# A nanobody against a Haladaptatus beta-helix protein

The binder covers a patch of loops and adjoining strands on a right-handed parallel beta-helix repeat-containing protein from an unclassified Haladaptatus. This surface mixes exposed hydrophobic side chains with acidic and basic ones. The binder is a 126-residue nanobody (VHH), numbered sequentially along its chain.

Target sequence, possibly one domain of the protein: MISSPGTYHITQDIQGGQLAKSCITINASHVTLNGRDHIIIGRGVTDSTAILIQNRMGITDVSVNSVRIRRWNRGVHIVNASQVTVQNVDAWLNAEGVTVWNSSEIKIVGGRLTRNLIGLVVDDSSSQIAVSKAHIEQNQINVDWAYNRSETKTTSNS

Starting nanobody: QVQLVESGGGPVEAGGSLRLSCAASGRTDSIYAMAWFRQAPGKEREFLSVLFWYRTYPSIADSVKGRFTMSRDPAKITVYLQMNGLKPEDTAVYYCAAGGPGSIFLDLNQDGFGDWGQGTQVTVSS

Structure prediction before any mutation:
């Protein structure tokens, strides 16, 4: 668990599977996680998450960089957060590559969300989701606006 | 250990509607998701929709969004595929699939679901 501000590094590949919920939990603001191109491999367990960004009190200013994620229910799960950057993350063979819940100002920059059931999931309470230079393709559903799928999740966002 | 039985297929004229059902039995308390797929002759199996049990709404493939909807009966482990505006291109065998705890998400195109029905034929005439 990452529970204080700072820059954190993944130094080796990670095999998940003994934990029922999440492999890496970020529950503090002002965190940078550098994956260094390492892979986090799960066991495909329902409700499992590779990287969870969540705190009941809210989280701001988090980045997740350069990590590869496979075989999770959710690759990166962003909950009740703002100003989160998912940069150069490769997620494949997950149920959901990146899942955004009740969050704002989320940037997905570079990387690949491919061969998942759903590449990117965004709930109807989230806003200001930007995707640039990322390949979100070859999923069964590339981008899914969860819940009451309004055609625009942020009609007046700027 | 989950048995899935599809029903409701058959012939239908272009522009028509059908409602497919999939009833689950056996060890159904372990189901976390149910999905619909189809396979046309000579083509690979195509994902249509999924309903995760932790949600109340389905996710629908873009190719059929607006024409097909998926729902579930909360009183029994049964899901439905409502198909409207049917076209000859929708002719296929339609499959129901279920996933539970364990390795349900490996190669989620088709192999991530551990239990499959036998399929029901839908034939759309022009």
């Amino acid at each position: 668990m990452i529970s204080s501000p700072g820059t954190y590094h993944i130094t080796q590949d990670i095999q998940g599977g003994q934990l029922a919920k999440s492999c890496i939990t970020i529950n503090a603001s002002h965190v940078t996680l550098n994956g260094r191109d390492h892979i986090i491999i799960g066991r495909g367990v329902t409700d499992s998450t590779a990287i969870l960004i969540q705190n009941r009190m809210g989280i701001t200013d988090v980045s997740v960089n350069s990590v590869r994620i496979r075989r999770w229910n959710r690759g990166v799960h962003i909950v009740n957060a703002s100003q989160v950057t998912v940069q150069n993350v490769d997620a494949w063979l997950n149920a959901e590559g990146v899942t955004v819940w009740n969050s704002s100002e989320i940037k997905i920059v570079g990387g690949r969300l491919t061969r998942n059931l759903i590449g990117l999931v965004v709930d109807d309470s989230s806003s200001q989701i930007a995707v640039s230079k990322a390949h979100i393709e070859q999923n069964q559903i590339n981008v899914d606006w969860a819940y009451n799928r309004s055609e625009t999740k942020t009609t007046s966002n700027s | 250990q989950v048995q899935l039985v599809e029903s409701g297929g058959g012939p239908v004229e272009a522009g028509g509607s059908l409602r497919l059902s999939c009833a689950a039995s056996g060890r159904t308390d372990s189901i976390y998701a149910m999905a619909w797929f189809r396979q046309a002759p000579g083509k690979e199996r195509e994902f249509l929709s999924v309903l995760f049990w932790y949600r109340t709404y389905p996710s629908i493939a873009d190719s059929v969004k607006g024409r097909f909807t998926m729902s579930r009966d909360p009183a029994k482990i049964t899901v439905y595929l409502q198909m409207n505006g049917l076209k000859p291109e929708d002719t296929a065998v339609y499959y129901c699939a279920a996933g539970g705890p364990g390795s349900i998400f490996l190669d989620l195109n088709q192999d991530g679901f551990g239990d499959w029905g036998q399929g029901t034929q839908v034939t759309v005439s022009s």

All structures here are computed, and so is every gain or loss in binding, with no measurement to confirm them. Each trial edits the running best, initially the starting nanobody, and is compared with it.

## Trial 1: P58G

The backbone of P58, in the binder's CDR2, hydrogen-bonds to target R149. Glycine here is predicted to destabilize the complex severely, and the edit is dropped. The variant has no reliable modelled placement on the target. Glycine keeps the backbone atoms but lacks proline's rigidity, so the ring may be holding CDR2 in shape.

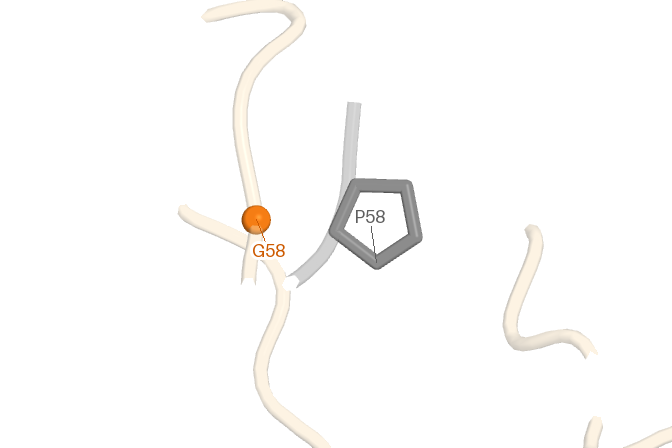
P58G is laid onto the earlier pose with no target residue near enough to draw; close-ups show old side chains in gray, new ones in orange and target residues in blue. Dashes in these pictures mark polar contacts in a single prediction; some don't hold up in repeat predictions, and the text doesn't count them.

## Trial 2: F52S/Y54S

In CDR2, F52 rests against target L117 and Y54 hydrogen-bonds to target E96. The double serine variant badly underperforms in silico and is discarded. No dependable pose emerges. Removing both rings probably hollows out the interface, though the loss cannot be assigned to either edit.

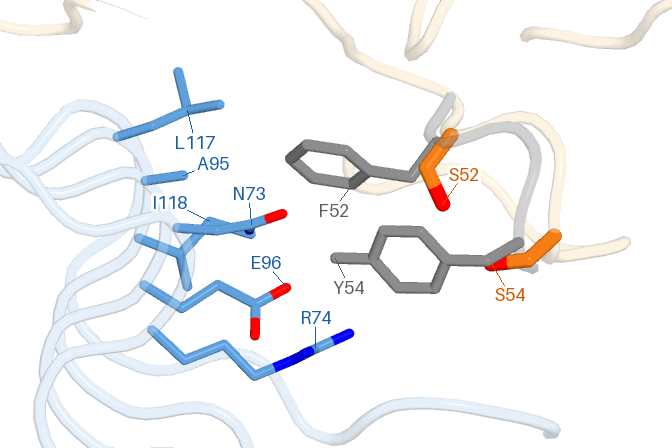
F52S/Y54S is overlaid on the earlier pose, near target N73, R74, E96 and L117.

## Trial 3: Y32Q/Y57R

Y32 in CDR1 lies against target T46, and Y57 in CDR2 against target A146. The pair is predicted to stabilize the complex and becomes the running best.

Q32 still touches T46, while R57 keeps the A146 contact and adds a salt bridge to target D144. Arginine's long stem can take over some of tyrosine's packing while its tip reaches the acid. That is a plausible source of the gain, but Y32Q may also contribute.

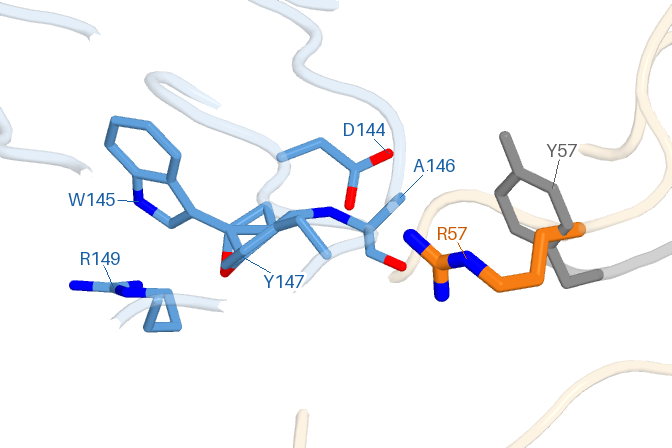
Y57R is shown with target D144, W145, A146, Y147 and R149.

## Trial 4: I104V

I104 in CDR3 has no consistent contact with the target. Trimming it to valine leaves predicted stability essentially unchanged, so isoleucine stays. V104 grazes target G44, binder F105 loses its contact with that glycine, and binder L108 meets target Q140. The missing methyl group apparently does little in this pose.

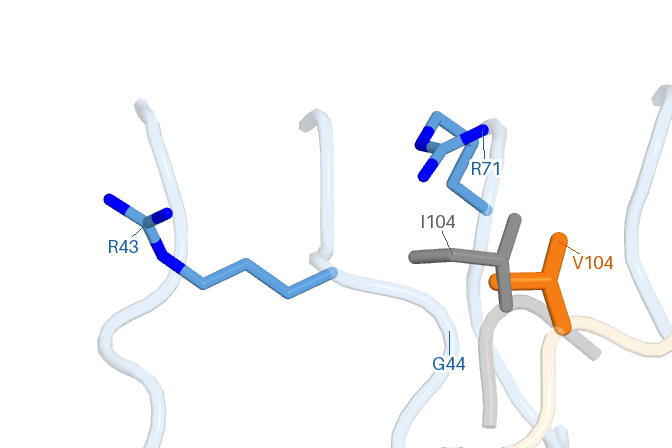
I104V appears beside target R43, G44 and R71.

## Trial 5: R55L/N109W

R55 in CDR2 forms salt bridges with target E96 and D144, while N109 in CDR3 only brushes target R115 and Q140. Together the edits are predicted to destabilize the complex greatly, and neither is kept. The variant cannot be placed with confidence. Leucine offers the acids no countercharge, and tryptophan may be too bulky at 109; either could be responsible.

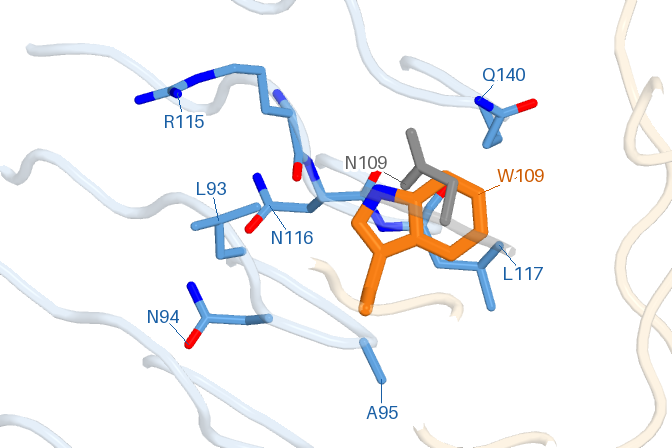
N109W is superimposed on the earlier pose, near target L93, R115, L117 and Q140.

## Trial 6: G100T/L106V

Both positions are in CDR3. G100 makes a backbone hydrogen bond to target T46, and L106 sits against target L93, N94, A95 and L117. In silico the variant is on a par with the running best, which stands.

T100 only skims T46, V106 no longer reaches L117, and binder F105 loses target G44. These contacts seem dispensable here, unless the edits offset each other.

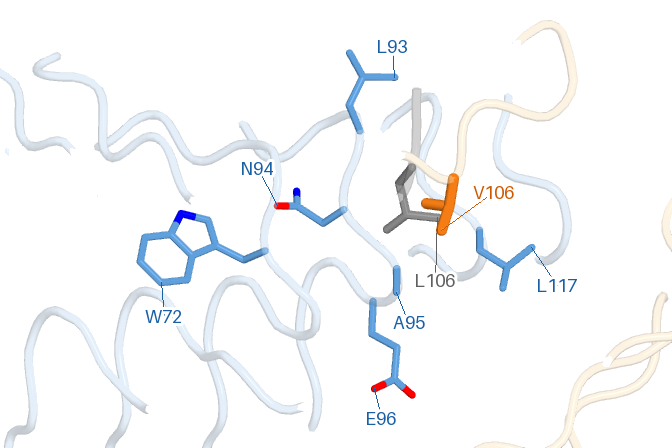
L106V is drawn with target L93, N94, A95 and L117.

## Trial 7: R55Y/L106E

This trial replaces binder R55, the partner of target E96 and D144, and binder L106, which covers target L93 through A95 and L117. The result underperforms in silico by a wide margin and is set aside.

The pose moves. Y55 hydrogen-bonds to E96 and lies against target W101, and E106 pairs with target R71. Binder F105 picks up L93, while binder R57 leaves target A146. The new contacts probably cannot repay the loss of R55's charge and L106's nonpolar packing.

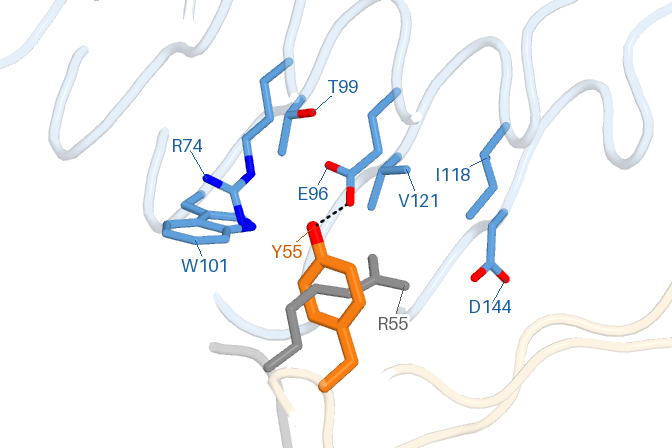
R55Y is shown among target R74, E96, W101 and D144.

## Trial 8: R57L/G100S

Binder R57 pairs with target D144 and rests on A146, and binder G100 bonds through its backbone to target T46. The edits are predicted to destabilize the complex and are not carried forward.

L57 only grazes target N148, S100 has little contact with T46, and binder V50 loses target L117. Since trial 6 tolerates losing the G100 bond, the missing salt bridge is the likelier cause.

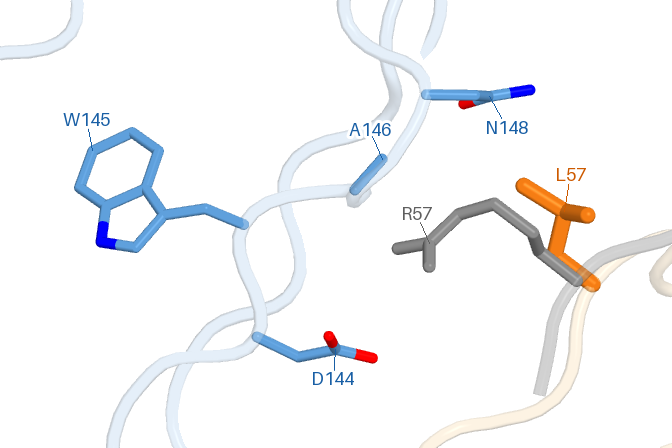
R57L appears with target D144, W145, A146 and N148.

## Trial 9: F52T

In the running best, binder F52 lightly touches target N73, A95, E96 and L117. Threonine underperforms in silico, so phenylalanine remains.

T52 makes no lasting contact and the binder shifts, bringing its Y54 against E96 and taking its framework F47 off L117. Even a lightly touching side chain can fill useful space, and threonine is probably too short or too polar to do so.

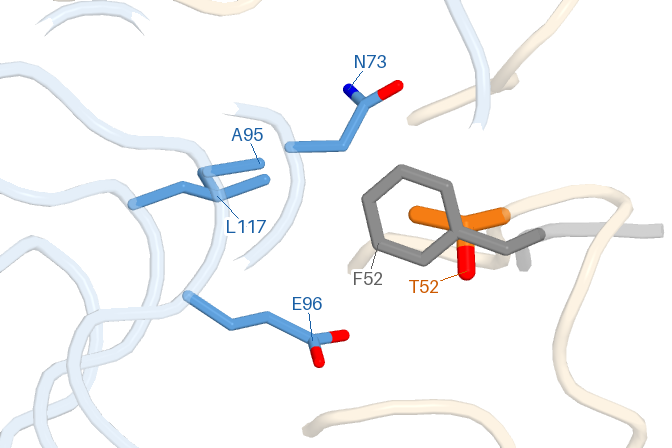
F52T is drawn near target N73, A95, E96 and L117.

## Trial 10: L106T

Binder L106, in contact with target L93, N94, A95 and L117, now changes alone. Predicted stability is about the same, and leucine is retained.

T106 keeps only L93. As in trial 4, binder L108 gains target Q140 and binder F105 loses target G44. With both valine and threonine tolerated, leucine's full reach appears unnecessary.

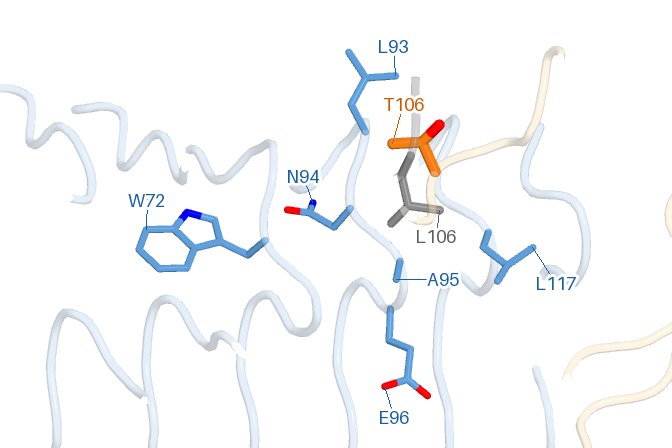
L106T is shown beside target L93, N94, A95 and L117.

## Trial 11: S59A/N109G

S59 in CDR2 touches target I118 and hydrogen-bonds to target D144, while binder N109 skims target R115 and Q140. This combination is predicted to destabilize the complex and is dropped.

A59 holds on to I118 but has no hydroxyl to offer D144, and G109 makes no regular contact. The lost hydrogen bond is the simplest explanation, although S59A is not tested alone.

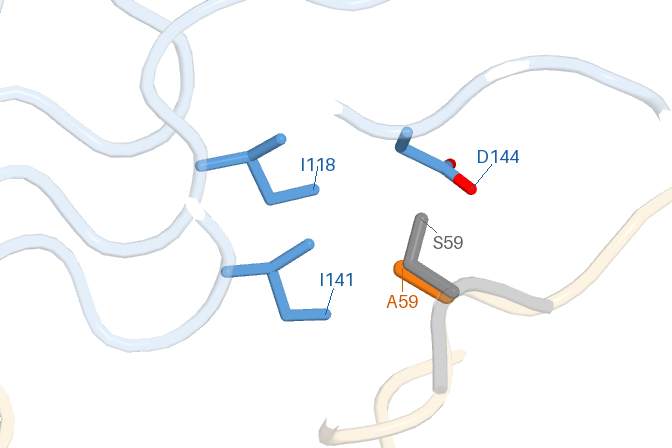
S59A appears with target I118, I141 and D144.

## Trial 12: W53N/N109G

W53 in CDR2 has no persistent target contact, and binder N109 is again the residue at the fringe of target R115 and Q140. The variant outperforms the running best in silico and takes its place.

N53 grazes target T46 and G109 grazes target L93. The pose shifts, setting binder F52 against target E96 and binder Y54 against target D47. Shedding side-chain bulk may let CDR2 seat more closely. N109G appears in both a loss and a gain, so its own effect is unresolved.

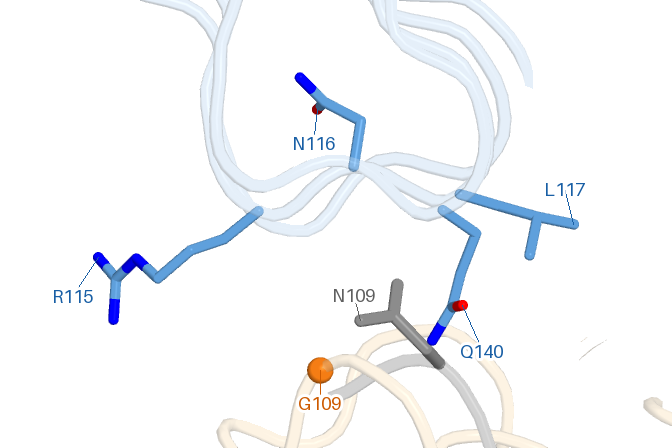
N109G is drawn with target R115, N116, L117 and Q140.

## Trial 13: P101H/G109P

In CDR3, P101 lightly touches target G44 and T46, and G109 lightly touches target L93. These edits underperform in silico and are left behind.

H101 skims T46, P109 meets target Q140, and binder G100 regains its backbone bond to T46. However, binder Y54 loses its packing on target D47 and N73, and binder F105 loses G44. Moving a proline from one site to another may reshape CDR3 enough to disturb contacts elsewhere.

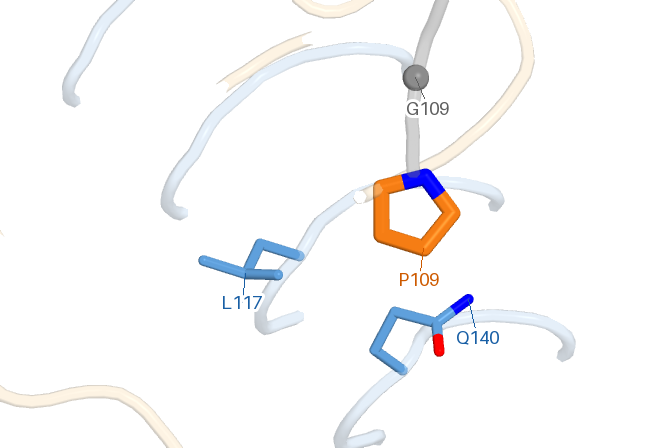
G109P is shown near target L117 and Q140, with the old binder laid onto the new pose.

## Trial 14: F52P/P101K

Binder F52 now nestles against target A95, E96, L117 and I118, while binder P101 brushes target G44 and T46. A large destabilization is predicted, and the running best is unchanged.

Neither new residue holds a contact, and the pose moves. Binder Y54 trades packing on target D47 for E96, and binder F105 comes off target G44 and W72. Proline probably leaves a gap at 52 and may distort CDR2, though P101K could share the blame.

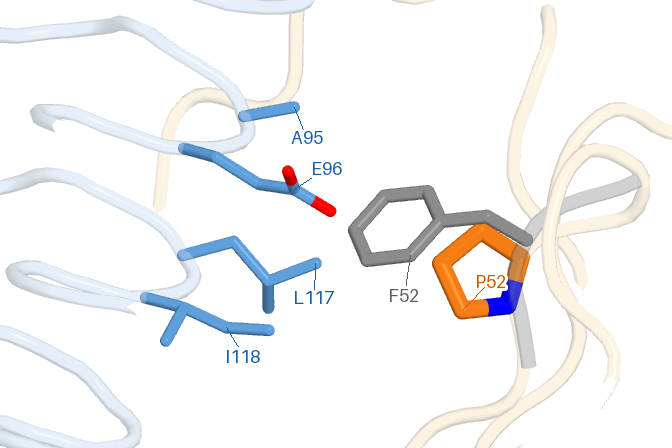
F52P appears beside target A95, E96, L117 and I118.

## Trial 15: F52L

Binder F52, with its contacts to target A95, E96, L117 and I118, is the only residue edited. Leucine is predicted to stabilize the complex, giving a new running best.

L52 touches just A95 and E96, but binder Y54 now packs against E96 and binder F105 gains a backbone hydrogen bond to target R70. Leucine seems to supply the nonpolar bulk that serine, threonine and proline lack, while leaving its neighbors more room than phenylalanine does.

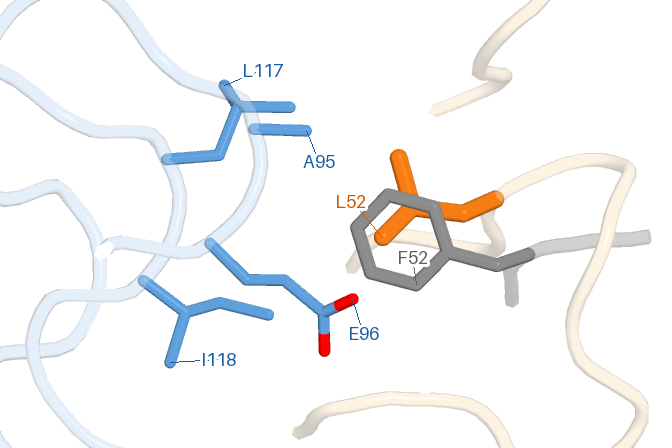
F52L is drawn with target A95, E96, L117 and I118.

## Trial 16: R57G/F113L

Binder R57 forms a salt bridge with target D144 and lies along A146 and Y147, while F113 in CDR3 contacts target L117. The variant underperforms in silico and is not kept.

G57 makes a backbone hydrogen bond to Y147, binder R55 also engages Y147, and binder T56 bonds to the backbone of target R149. These gains apparently fall short of replacing R57's salt bridge, the L117 contact that L113 fails to make, and binder F105's bond to target R70.

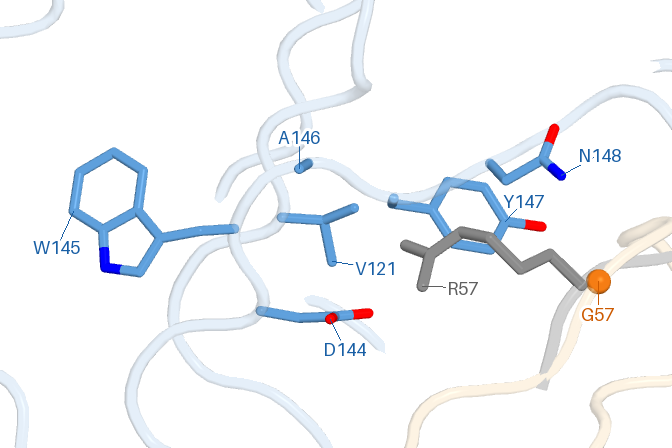
R57G is shown with target D144, W145, A146 and Y147.

## Trial 17: Y54A/R57F

Binder Y54 fits among target D47, N73, R74 and E96, hydrogen-bonding to E96 and the N73 backbone. Binder R57 engages target D144, A146 and Y147. Replacing both is predicted to destabilize the complex sharply, so both stay.

A54 only grazes D47 and R74, and F57 finds no stable contact. The hydrogen bonds from binder Q32 to N73 and binder F105 to target R70 also disappear. Each edit removes polar contacts as well as packing, so both probably contribute.

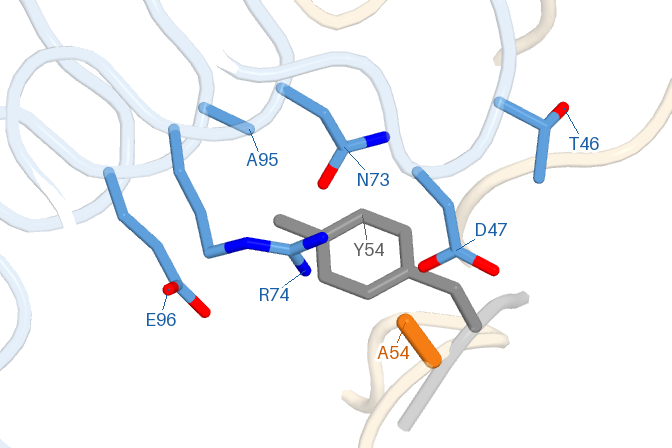
Y54A appears among target D47, N73, R74 and E96.

## Trial 18: Y54I/D107R

Binder Y54, lodged among target D47, N73, R74 and E96, changes along with D107 in CDR3, which touches target L93 and forms a salt bridge with target R115. This variant heavily underperforms in silico and is dropped.

I54 retains only D47, and R107 just skims L93. Binder V50 gains target L117, but binder R55 loses target D144 and sits near the like-charged R74, and binder F105 loses its bond to target R70. Isoleucine cannot reproduce tyrosine's hydrogen bonds, and arginine is likely unwelcome opposite R115.

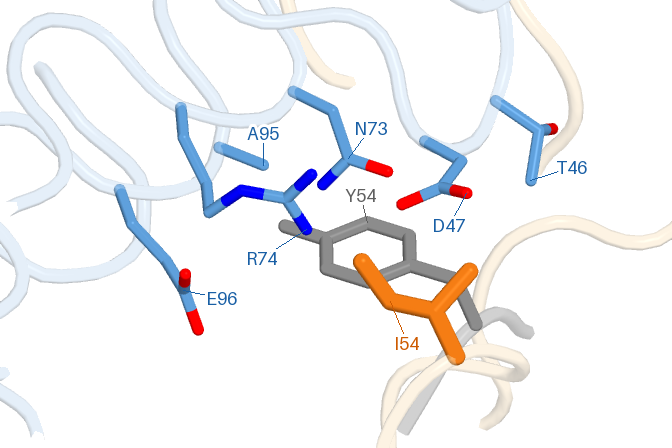
Y54I is drawn among target D47, N73, R74 and E96.

## The final design: Y32Q/F52L/W53N/Y57R/N109G

The overall best comes from trial 15 and includes the edits from trials 3 and 12. It far outperforms the starting nanobody in silico, and its interface is predicted with confidence.

Final nanobody: QVQLVESGGGPVEAGGSLRLSCAASGRTDSIQAMAWFRQAPGKEREFLSVLLNYRTRPSIADSVKGRFTMSRDPAKITVYLQMNGLKPEDTAVYYCAAGGPGSIFLDLGQDGFGDWGQGTQVTVSS

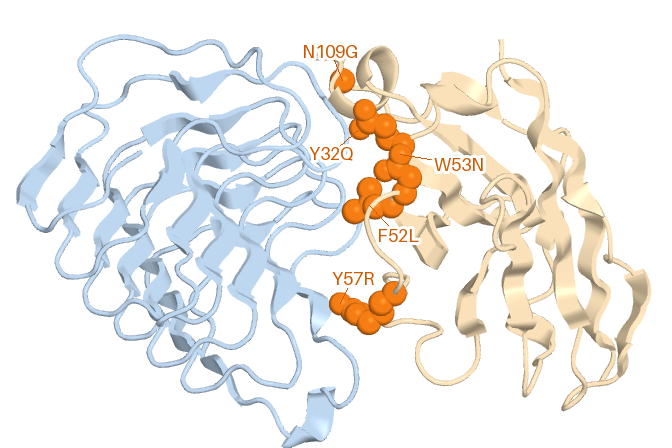
The final complex has the target in pale blue, the binder in pale orange and side chains that differ from the start as orange spheres.

## What this target wants from a binder

The predictions favor a CDR2 that answers target E96 and D144 with positive charge and hydrogen bonds. Binder R55 bridges both acids, R57 and S59 engage D144, and Y54 combines ring packing with bonds to E96 and target N73. Every variant replacing one of these fares worse, although each carries a second edit. Single edits support leucine at binder position 52, ahead of phenylalanine and then threonine, and proline over glycine at 58.

In the final model, binder Q32 and N53 hydrogen-bond to the target's G44–T46 loop, and binder F105 spreads across target G44, R71, W72, N94 and A95. Binder F47 covers target Q140 and I141, and binder I104 and F113 cover target L117. Binder D62 and D107 pair with target R149 and R115, respectively. These contacts suggest nonpolar side chains over the hydrophobic patches and acids opposite those arginines, but few are tested alone. The binder tolerates valine at 104 and valine or threonine at 106, without predicted gain.

The predictions argue against loosening the CDR2 backbone at 58, placing a small polar residue or proline at 52, removing the tyrosine at 54, neutralizing 55 or 57, and putting positive charge opposite target R115.